# Side-chain replacements in a nanobody designed against PurS

The target was phosphoribosylformylglycinamidine synthase subunit PurS from an unclassified Synechococcus.

Target sequence: MPRYQARVLVNLRSSVLDPAGEATRSAAFRLGVDGVSKLRIGKAVELELEAPDEDEARRRLELLSDRLLANPVIENWTLELQQA

Starting nanobody, numbered sequentially along the chain: EVQLLESGGGLVQPGGSLRLSCAASGRTFSFLPMAWFRQAPGKERELVSEITSGGKTKYADSVKGRFTISRDNSKNTLYLQMNSLKPEDTAVYYCNAKRSASGGYIDYWGQGTLVTVSS

Backbone model:
């Protein structure tokens, strides 16, 4: 059965406050890095799966992203998918 | 971000051939299903052909047997080989990439390349 590599990038929706991002921006300023106007932190979820074809792999990864990897209330995701 | 740039359009006689190219920017080309669309004057944009990231292809009935879609991930380039061209194939041809995302797909479009088939 074909094996696929995937990366799901999960970020807070732009309307949601990002306290970790704001804390990091403040720390960057104190470190002497000024000029950072926006800083937002997300996660990258990397995984492999077996599926009969790319269409089915994509369908399963979309389900996983919507139901488990991202909180649909506050987060968005995007998918990168290729056959291993 | 993905940027797409089509080339290879032009004027060709009926029965002739052209090869369209779509250069993609960025390292994500190989992860995305890609497609060619076309839009004739006064008509809606229609799907011509699509190809998965792994190379599986589909074609509109009107172009089957005449057009071949392919991709070269080492060059970040999508191709459309168009043979046995007909006046009905006259259109602006657009390269498309789709990325799966929350809420659906993100579509990326090129600016288009004109193909004119006439005597």
């Amino acid at each position: 059965m074909p094996r696929y590599q995937a990366r799901v990038l999960v970020n807070l929706r732009s309307s949601v406050l990002d306290p970790a991002g704001e804390a990091t921006r403040s720390a960057a300023f104190r470190l002497g890095v000024d000029g950072v106007s926006k800083l937002r932190i997300g996660k990258a979820v990397e995984l492999e799966l077996e599926a009969p074809d790319e269409d089915e792999a994509r369908r399963r990864l979309e389900l996983l992203s919507d139901r488990l990897l991202a909180n649909p209330v506050i987060e968005n995701w995007t998918l990168e998918l290729q056959q291993a | 971000e993905v940027q797409l740039l089509e080339s290879g359009g032009g004027l060709v006689q009926p029965g002739g051939s052209l090869r369209l190219s779509c250069a993609a920017s960025g390292r994500t080309f190989s992860f995305l299903p890609m497609a060619w669309f076309r839009q004739a004057p006064g008509k809606e944009r229609e799907l011509v052909s699509e190809i998965t990231s792994g190379g599986k292809t589909k074609y509109a009935d009107s172009v089957k047997g005449r057009f071949t879609i392919s991709r070269d991930n080492s060059k970040n380039t999508l191709y459309l080989q168009m043979n046995s061209l007909k006046p009905e194939d006259t259109a602006v041809y657009y390269c498309n990439a789709k990325r799966s995302a929350s809420g659906g797909y993100i579509d990326y479009w090129g600016q288009g390349t004109l193909v004119t088939v006439s005597s």

All structures and outcomes here were predicted by computer, and none was tested experimentally.

1. The first variant was P33→L + G54→S. The binder's P33, in CDR1, rested against the target's R58, while G54, in CDR2, made a backbone hydrogen bond to the target's E54. The variant ranked level with the starting design, which was kept. S54 added a side-chain hydrogen bond to that glutamate, but L33 found no lasting partner and the binder's R99 lost contact with the target's T78. Gains and losses may have cancelled.

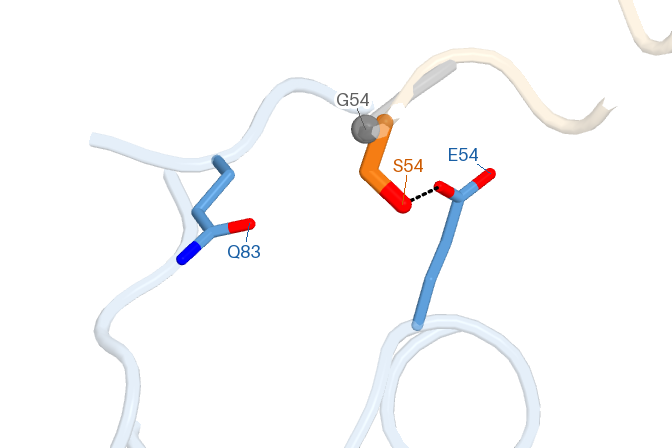
G54→S near target E54 and Q83, with the old side chain gray, the new one orange and target residues blue. The close-ups each come from a single predicted structure, whose polar contacts are dashed; the discussion ignores those that don't recur across predictions.

2. Next came S102→E + Y105→H, both in CDR3. S102 lay against the target's N76 and W77, hydrogen-bonding to N76 and to the backbone of W77, whereas Y105 only grazed the target's E62. The pair was predicted to impair binding severely. No reliable bound structure emerged. A long, charged glutamate may fit poorly where serine nestled against a strand, although the histidine could also have contributed.

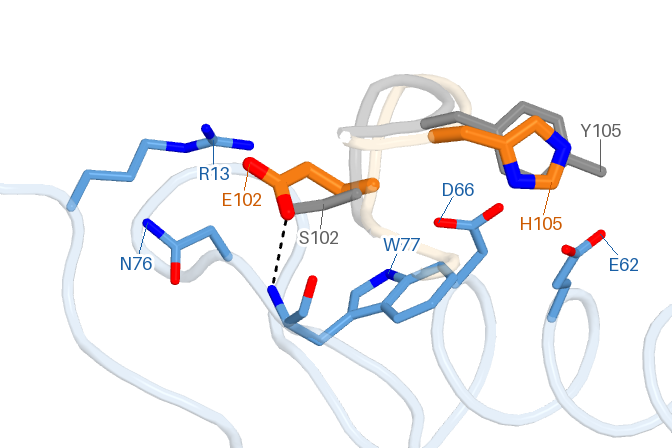
S102→E + Y105→H, with target R13, E62, D66, N76 and W77.

3. S53→N altered a CDR2 serine that hydrogen-bonded to the target's E54 through both backbone and side chain. The ranking hardly moved, and the starting design stayed. N53 kept only the backbone bond, and the binder's F31 lost touch with the target's L81. The serine's side-chain bond therefore seemed dispensable.

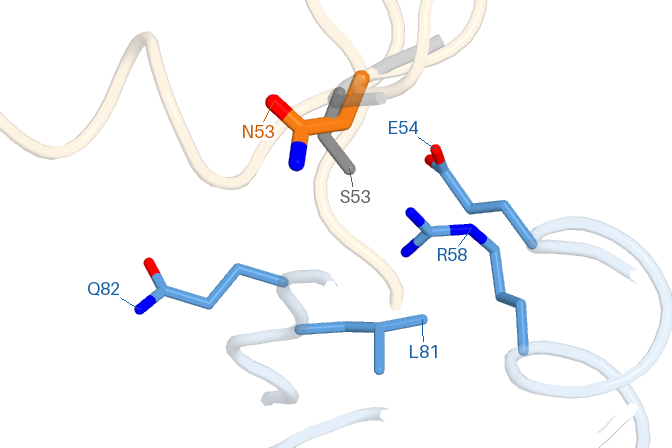
S53→N beside target E54, R58, L81 and Q82.

4. In P33→A + R99→L + S100→L, the proline had touched the target's R58 and the CDR3 arginine its T78. S100, also in CDR3, had hydrogen-bonded to the target's R58 and E62, lain against E62, W77 and L79, and paired backbones with L79. This variant ranked worse than the start. A33 lost hold of R58, while L99 still touched T78. L100 retained the packing and backbone pairing, but leucine has no hydroxyl to bond with the charged helix residues. That loss was a plausible cause, though it was not isolated.

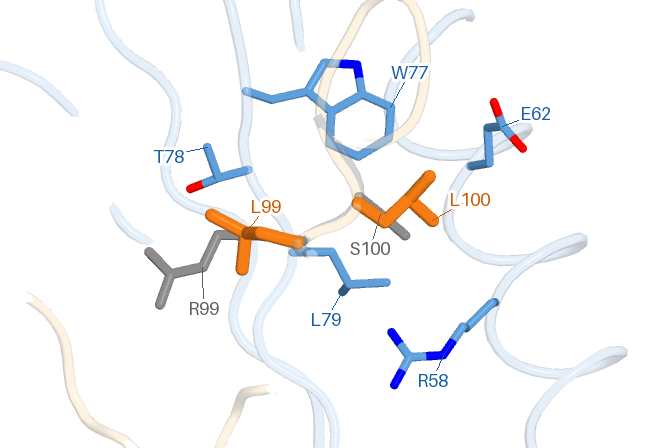
S100→L and R99→L among target R58, E62, W77, T78 and L79.

5. F31→Y + P33→S made CDR1 more polar. F31 had covered the target's strand residues E80, L81 and Q82, and P33 had met its R58. The combination was predicted to impair binding. Y31 kept E80 and Q82 but not L81, S33 merely brushed the target's E54 and R58, and the binder's S53 lost its backbone bond to E54. Either replacement might have loosened the nonpolar packing here.

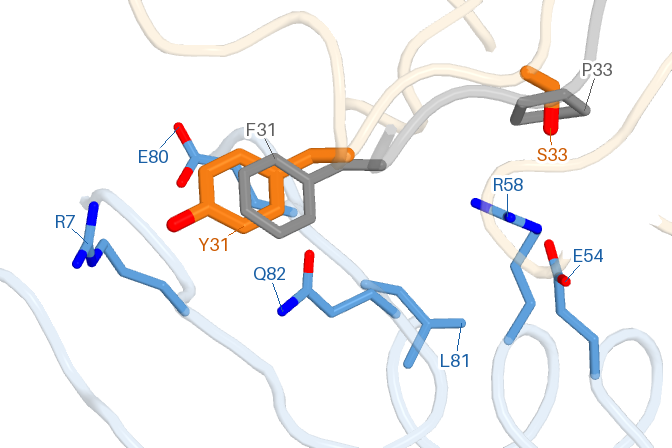
F31→Y + P33→S, with target R7, E54, R58, E80, L81 and Q82.

6. R99→Q replaced the CDR3 arginine that leaned on the target's T78. The variant ranked better and became the best design so far. Q99 kept that contact and added a hydrogen bond to the backbone of the target's L79, while the binder's T28 came to rest against the target's E80. The shorter, neutral side chain probably helped by placing its amide within reach of the strand's backbone.

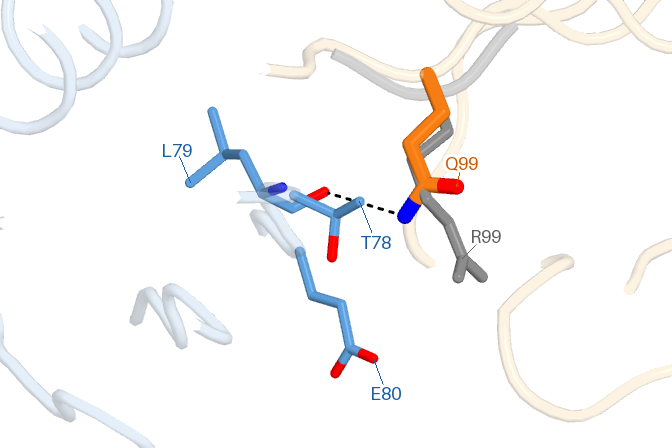
R99→Q next to target T78, L79 and E80.

7. P33→A + S53→D + S102→V, made on the Q99 design, changed residues that contacted the target's R58, its E54, and its N76 and W77, respectively. It ranked far worse. The complex could not be modelled with confidence. Aspartate might have been repelled by E54, and valine cannot make serine's side-chain hydrogen bonds, but the effects of the replacements could not be separated.

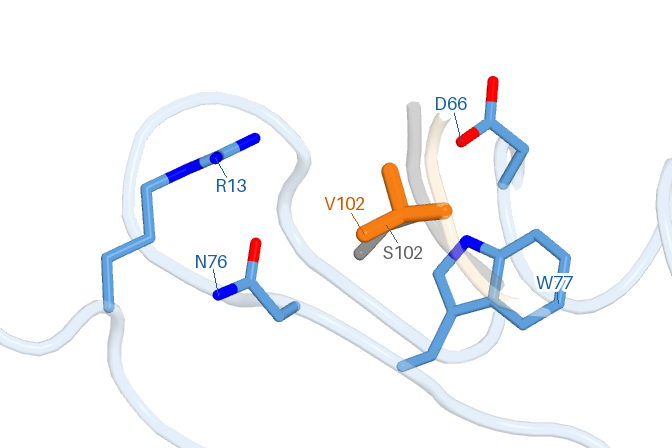
S102→V near target R13, D66, N76 and W77.

8. A101→I enlarged a CDR3 alanine that sat against the target's T78. This was predicted to impair binding relative to the Q99 design. I101 still touched T78, but the binder's Q99 lost both that threonine and its bond to the L79 backbone, and the binder's T28 left the target's E80. The branched side chain probably crowded the loop, costing more in neighbouring contacts than it offered.

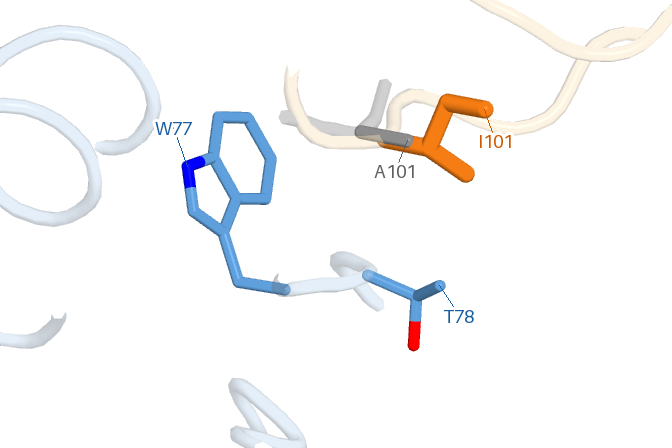
A101→I beside target W77 and T78.

9. S53→F + G54→D changed adjacent CDR2 residues, both hydrogen-bonded to the target's E54. The ranking was essentially unchanged, so neither was kept. The backbone bonds survived, F53 lay against the target's Y4, E54 and L81, D54 hydrogen-bonded to Y4, and the binder's K56 formed a salt bridge with the target's D55. However, D54 put a negative charge near the glutamate, the binder's T28 and F31 left the target's E80, and Q99 left its T78. These shifts may have offset each other.

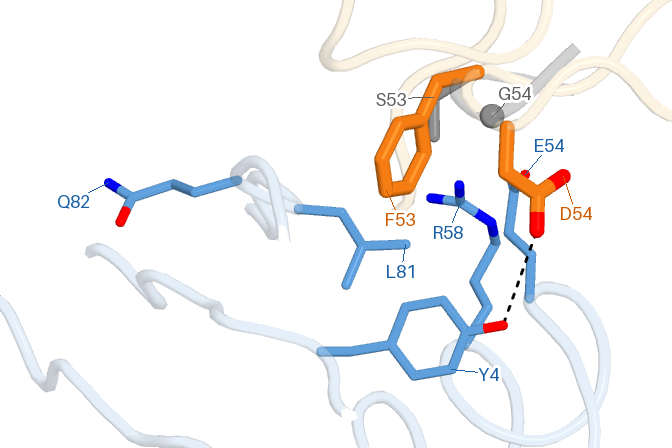
S53→F + G54→D, with target Y4, E54, R58, L81 and Q82.

10. T52→N + G54→S also concerned CDR2. T52 had touched and hydrogen-bonded to the target's E54, which G54 held through its backbone. The pair was predicted to improve binding, and both joined Q99 in the best design so far. N52 kept the contact without the hydrogen bond. S54 preserved the backbone bond and added side-chain bonds to the target's E54 and Q83. Bridging helix and strand may have helped, but G54→S had brought no net gain in variant 1, so its context or the asparagine probably mattered too.

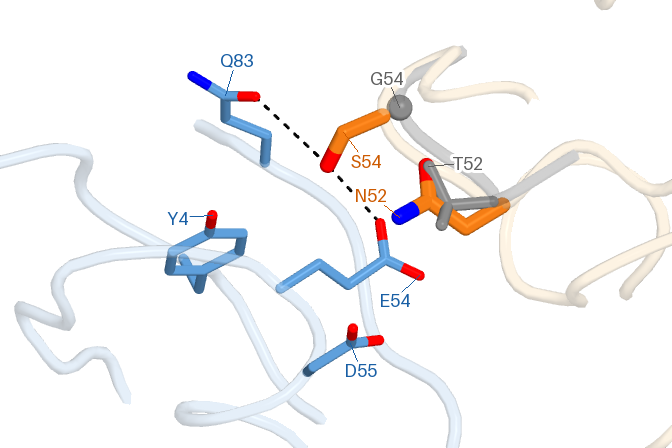
G54→S and T52→N near target Y4, E54, D55 and Q83.

11. K56→R exchanged a CDR2 lysine that had only slight contact with the target's D55. The variant ranked about the same as the best design so far, and lysine stayed. R56 made no persistent contact with the target. Keeping the charge at such a peripheral position apparently changed little.

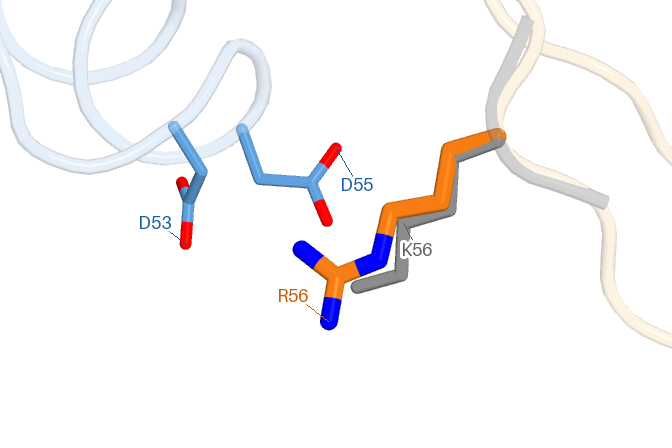
K56→R with target D53 and D55.

12. A101→V + S102→R enlarged the CDR3 residues lying against the target's T78 and against its N76 and W77. The ranking fell steeply. V101 still met T78, and the binder's S54 gained contact with the target's Q83. R102 touched the target's P72 and W77, but lost all the serine's hydrogen bonds and brought a positive charge near the target's R13. The binder's S100 also left W77. Disrupted strand pairing and charge repulsion were likely causes, perhaps worsened by valine's bulk.

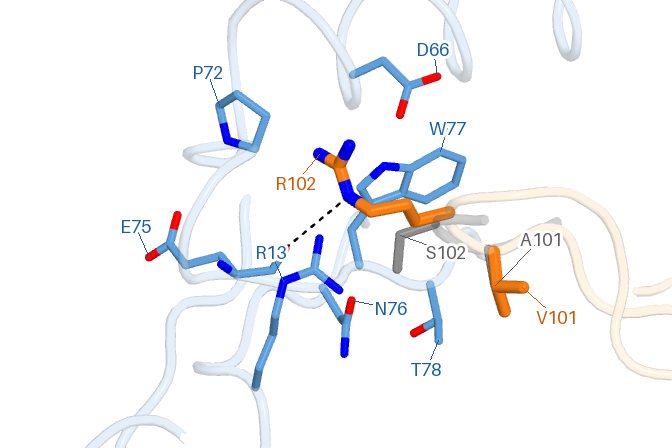
S102→R and A101→V among target R13, D66, P72, E75, N76, W77 and T78.

13. S54→E + S102→I replaced the serine bonded to the target's E54 and Q83 and the serine bonded to its N76 and W77. Predicted binding was greatly impaired. No dependable binding arrangement was found. The new glutamate might have repelled the target's, although aspartate had been tolerated there in variant 9. Loss of S102, shared with variants 2, 7 and 12, was the stronger suspect.

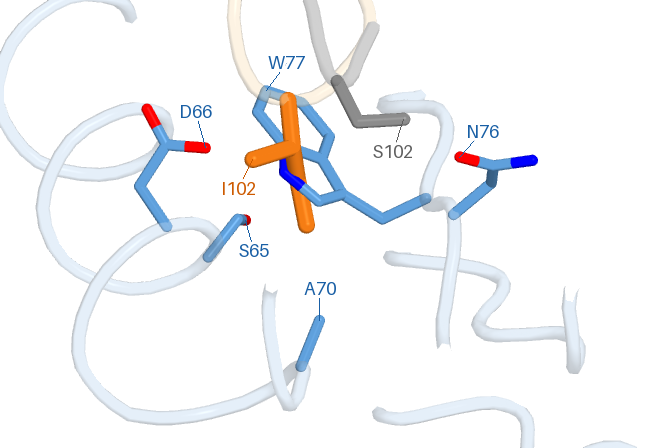
S102→I overlaid on the earlier design's pose, with target S65, D66, A70, N76 and W77.

14. P33→E + S53→K put an acid where proline met the target's R58 and a base where serine bonded to its E54. This variant ranked far below the best design so far. Its placement on the target was too uncertain to give contacts that might explain why. Opposite charges looked complementary, but long charged side chains need room and are costly to remove from water.

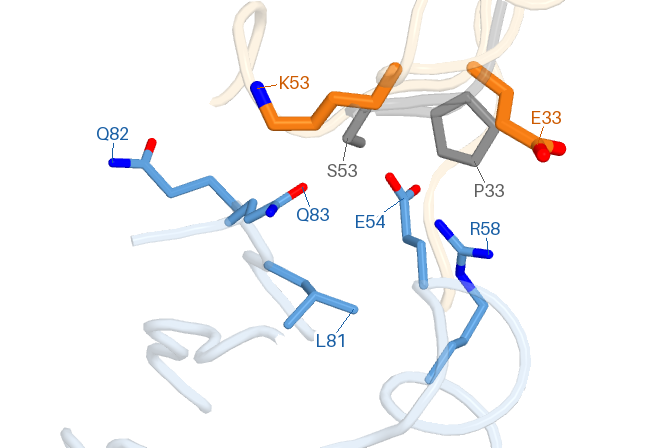
S53→K and P33→E near target E54, R58, L81, Q82 and Q83.

15. The next variant was S30→T + P33→I + K98→R. In CDR1, S30 skimmed the target's L81 and Q82 and P33 rested on its R58; K98, in CDR3, had no regular target partner. It ranked better, and all three replacements were carried forward. I33 kept the R58 contact, T30 only brushed Q82, and R98 remained unengaged. Elsewhere, the binder's S53 bonded to the target's L81 backbone, S54 settled against its E54, and K56 formed a salt bridge with its D55, while F31 left Q82. The changes may together have seated CDR2 better, with no single one demonstrably responsible.

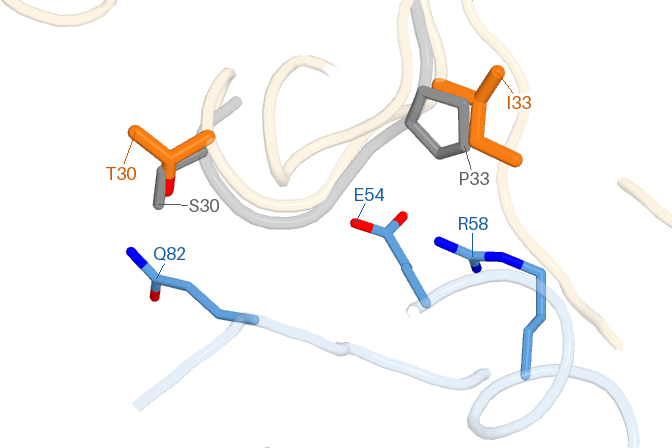
P33→I and S30→T beside target E54, R58 and Q82.

16. Q99→F + S100→E replaced the glutamine bonded to the target's L79 backbone and the serine bonded to its R58, E62 and L79. Against the best design so far, the pair was predicted to impair binding sharply. F99 lost the hydrogen bond and scarcely reached L79. E100 kept the backbone pairing and formed a salt bridge with R58, but sat close to the like-charged E62. The binder's F31 regained the target's Q82, and S53 bonded to R58. Repulsion and lost hydrogen bonds probably outweighed these gains.

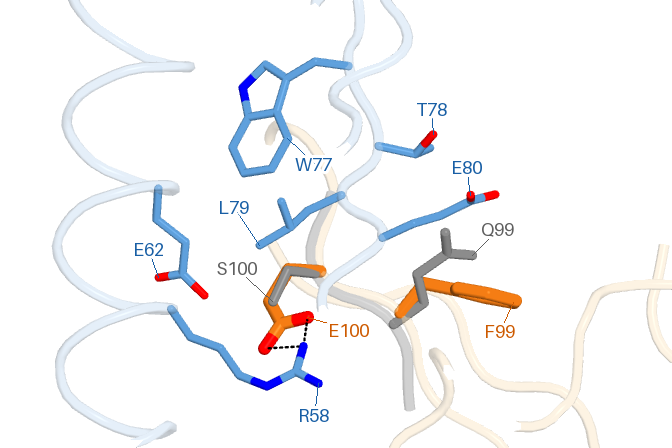
S100→E and Q99→F, with target R58, E62, W77, T78, L79 and E80.

17. R27→K + F31→H + S54→R involved a CDR1 arginine with no stable target contact, the ring resting on the target's E80, and the serine bridging its E54 and Q83. The variant ranked much worse. K27 stayed unengaged, H31 kept E80, and the binder's Q99 regained the target's T78. R54 reached the target's Y4 and Q83 instead of pairing with E54, while the binder's S53 lost its backbone bond to E54 and K56 its salt bridge. Arginine's bulk may have displaced CDR2, though the histidine could share the blame.

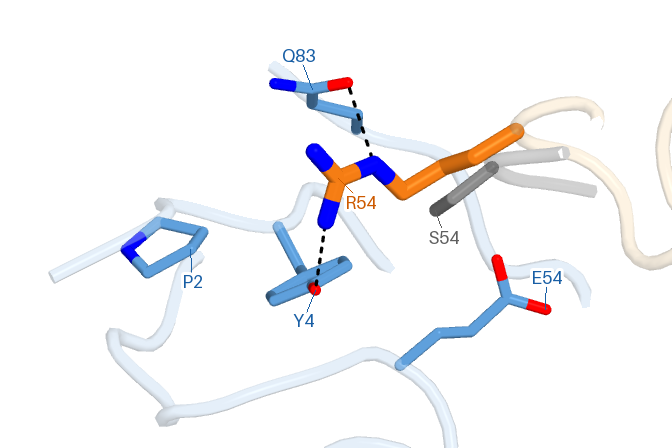
S54→R near target P2, Y4, E54 and Q83.

18. F31→Q exchanged the CDR1 ring lying on the target's E80 for a flexible polar side chain. It ranked worse than the best design so far. Q31 touched the target's L81 as well as E80, so lost contacts did not explain the result. A rigid, nonpolar ring may cover this strand more effectively.

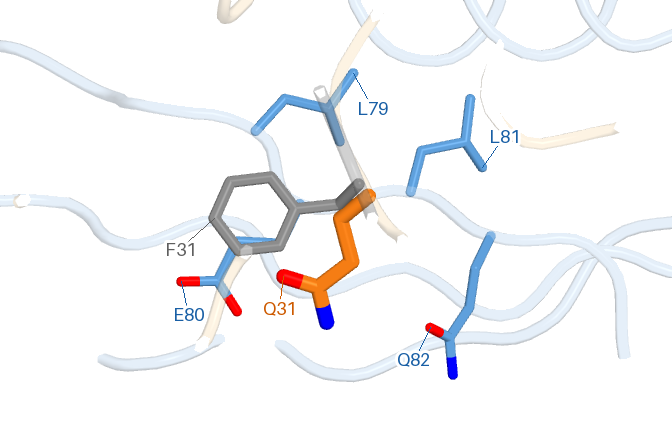
F31→Q beside target L79, E80, L81 and Q82.

The best design overall was variant 15, carrying S30→T + P33→I + T52→N + G54→S + K98→R + R99→Q. It ranked far better than the start, and its interface was predicted with confidence.

Final sequence: EVQLLESGGGLVQPGGSLRLSCAASGRTFTFLIMAWFRQAPGKERELVSEINSSGKTKYADSVKGRFTISRDNSKNTLYLQMNSLKPEDTAVYYCNARQSASGGYIDYWGQGTLVTVSS

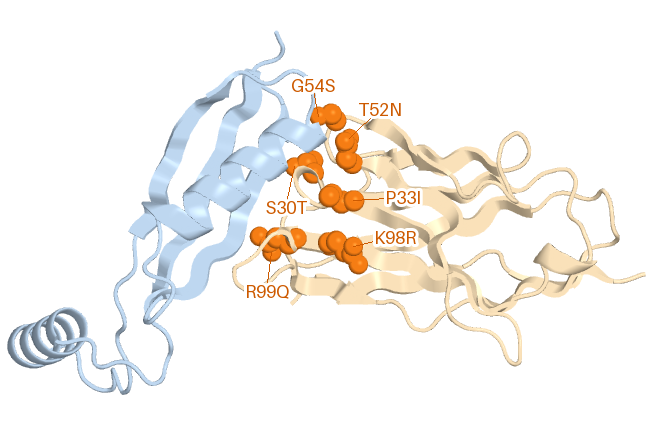
The final complex, with the target pale blue, the binder pale orange and side chains differing from the start as orange spheres.

Against this target, the predictions favored a CDR3 lying closely along the strand from N76 to L79. That meant glutamine at binder position 99 to bond with the target's L79 backbone, serine at 100 to bond with both its R58 and E62, a small alanine at 101 over its T78, and serine at 102 against its N76 and W77. Every variant lacking S102 ranked far worse, although each also carried another replacement.

In CDR2, the predictions favored backbone hydrogen bonds from positions 53 and 54 to the target's E54. The best design had serines at both, also reaching the target's L81 backbone and Q83, with N52 against E54 and K56 paired with D55. Position 53 tolerated other neutral side chains. In CDR1, phenylalanine was preferred at 31 over the target's E80, and proline or isoleucine at 33 maintained contact with its R58.

The predictions argued against added bulk at binder positions 100 to 102 and against more polar residues at 31. They also discouraged adding charge merely because an opposite charge lay nearby: the variants doing so at 33, 53, 54 and 100 all ranked far worse, albeit in combinations. Compact, neutral hydrogen-bonding side chains generally suited this charged surface better.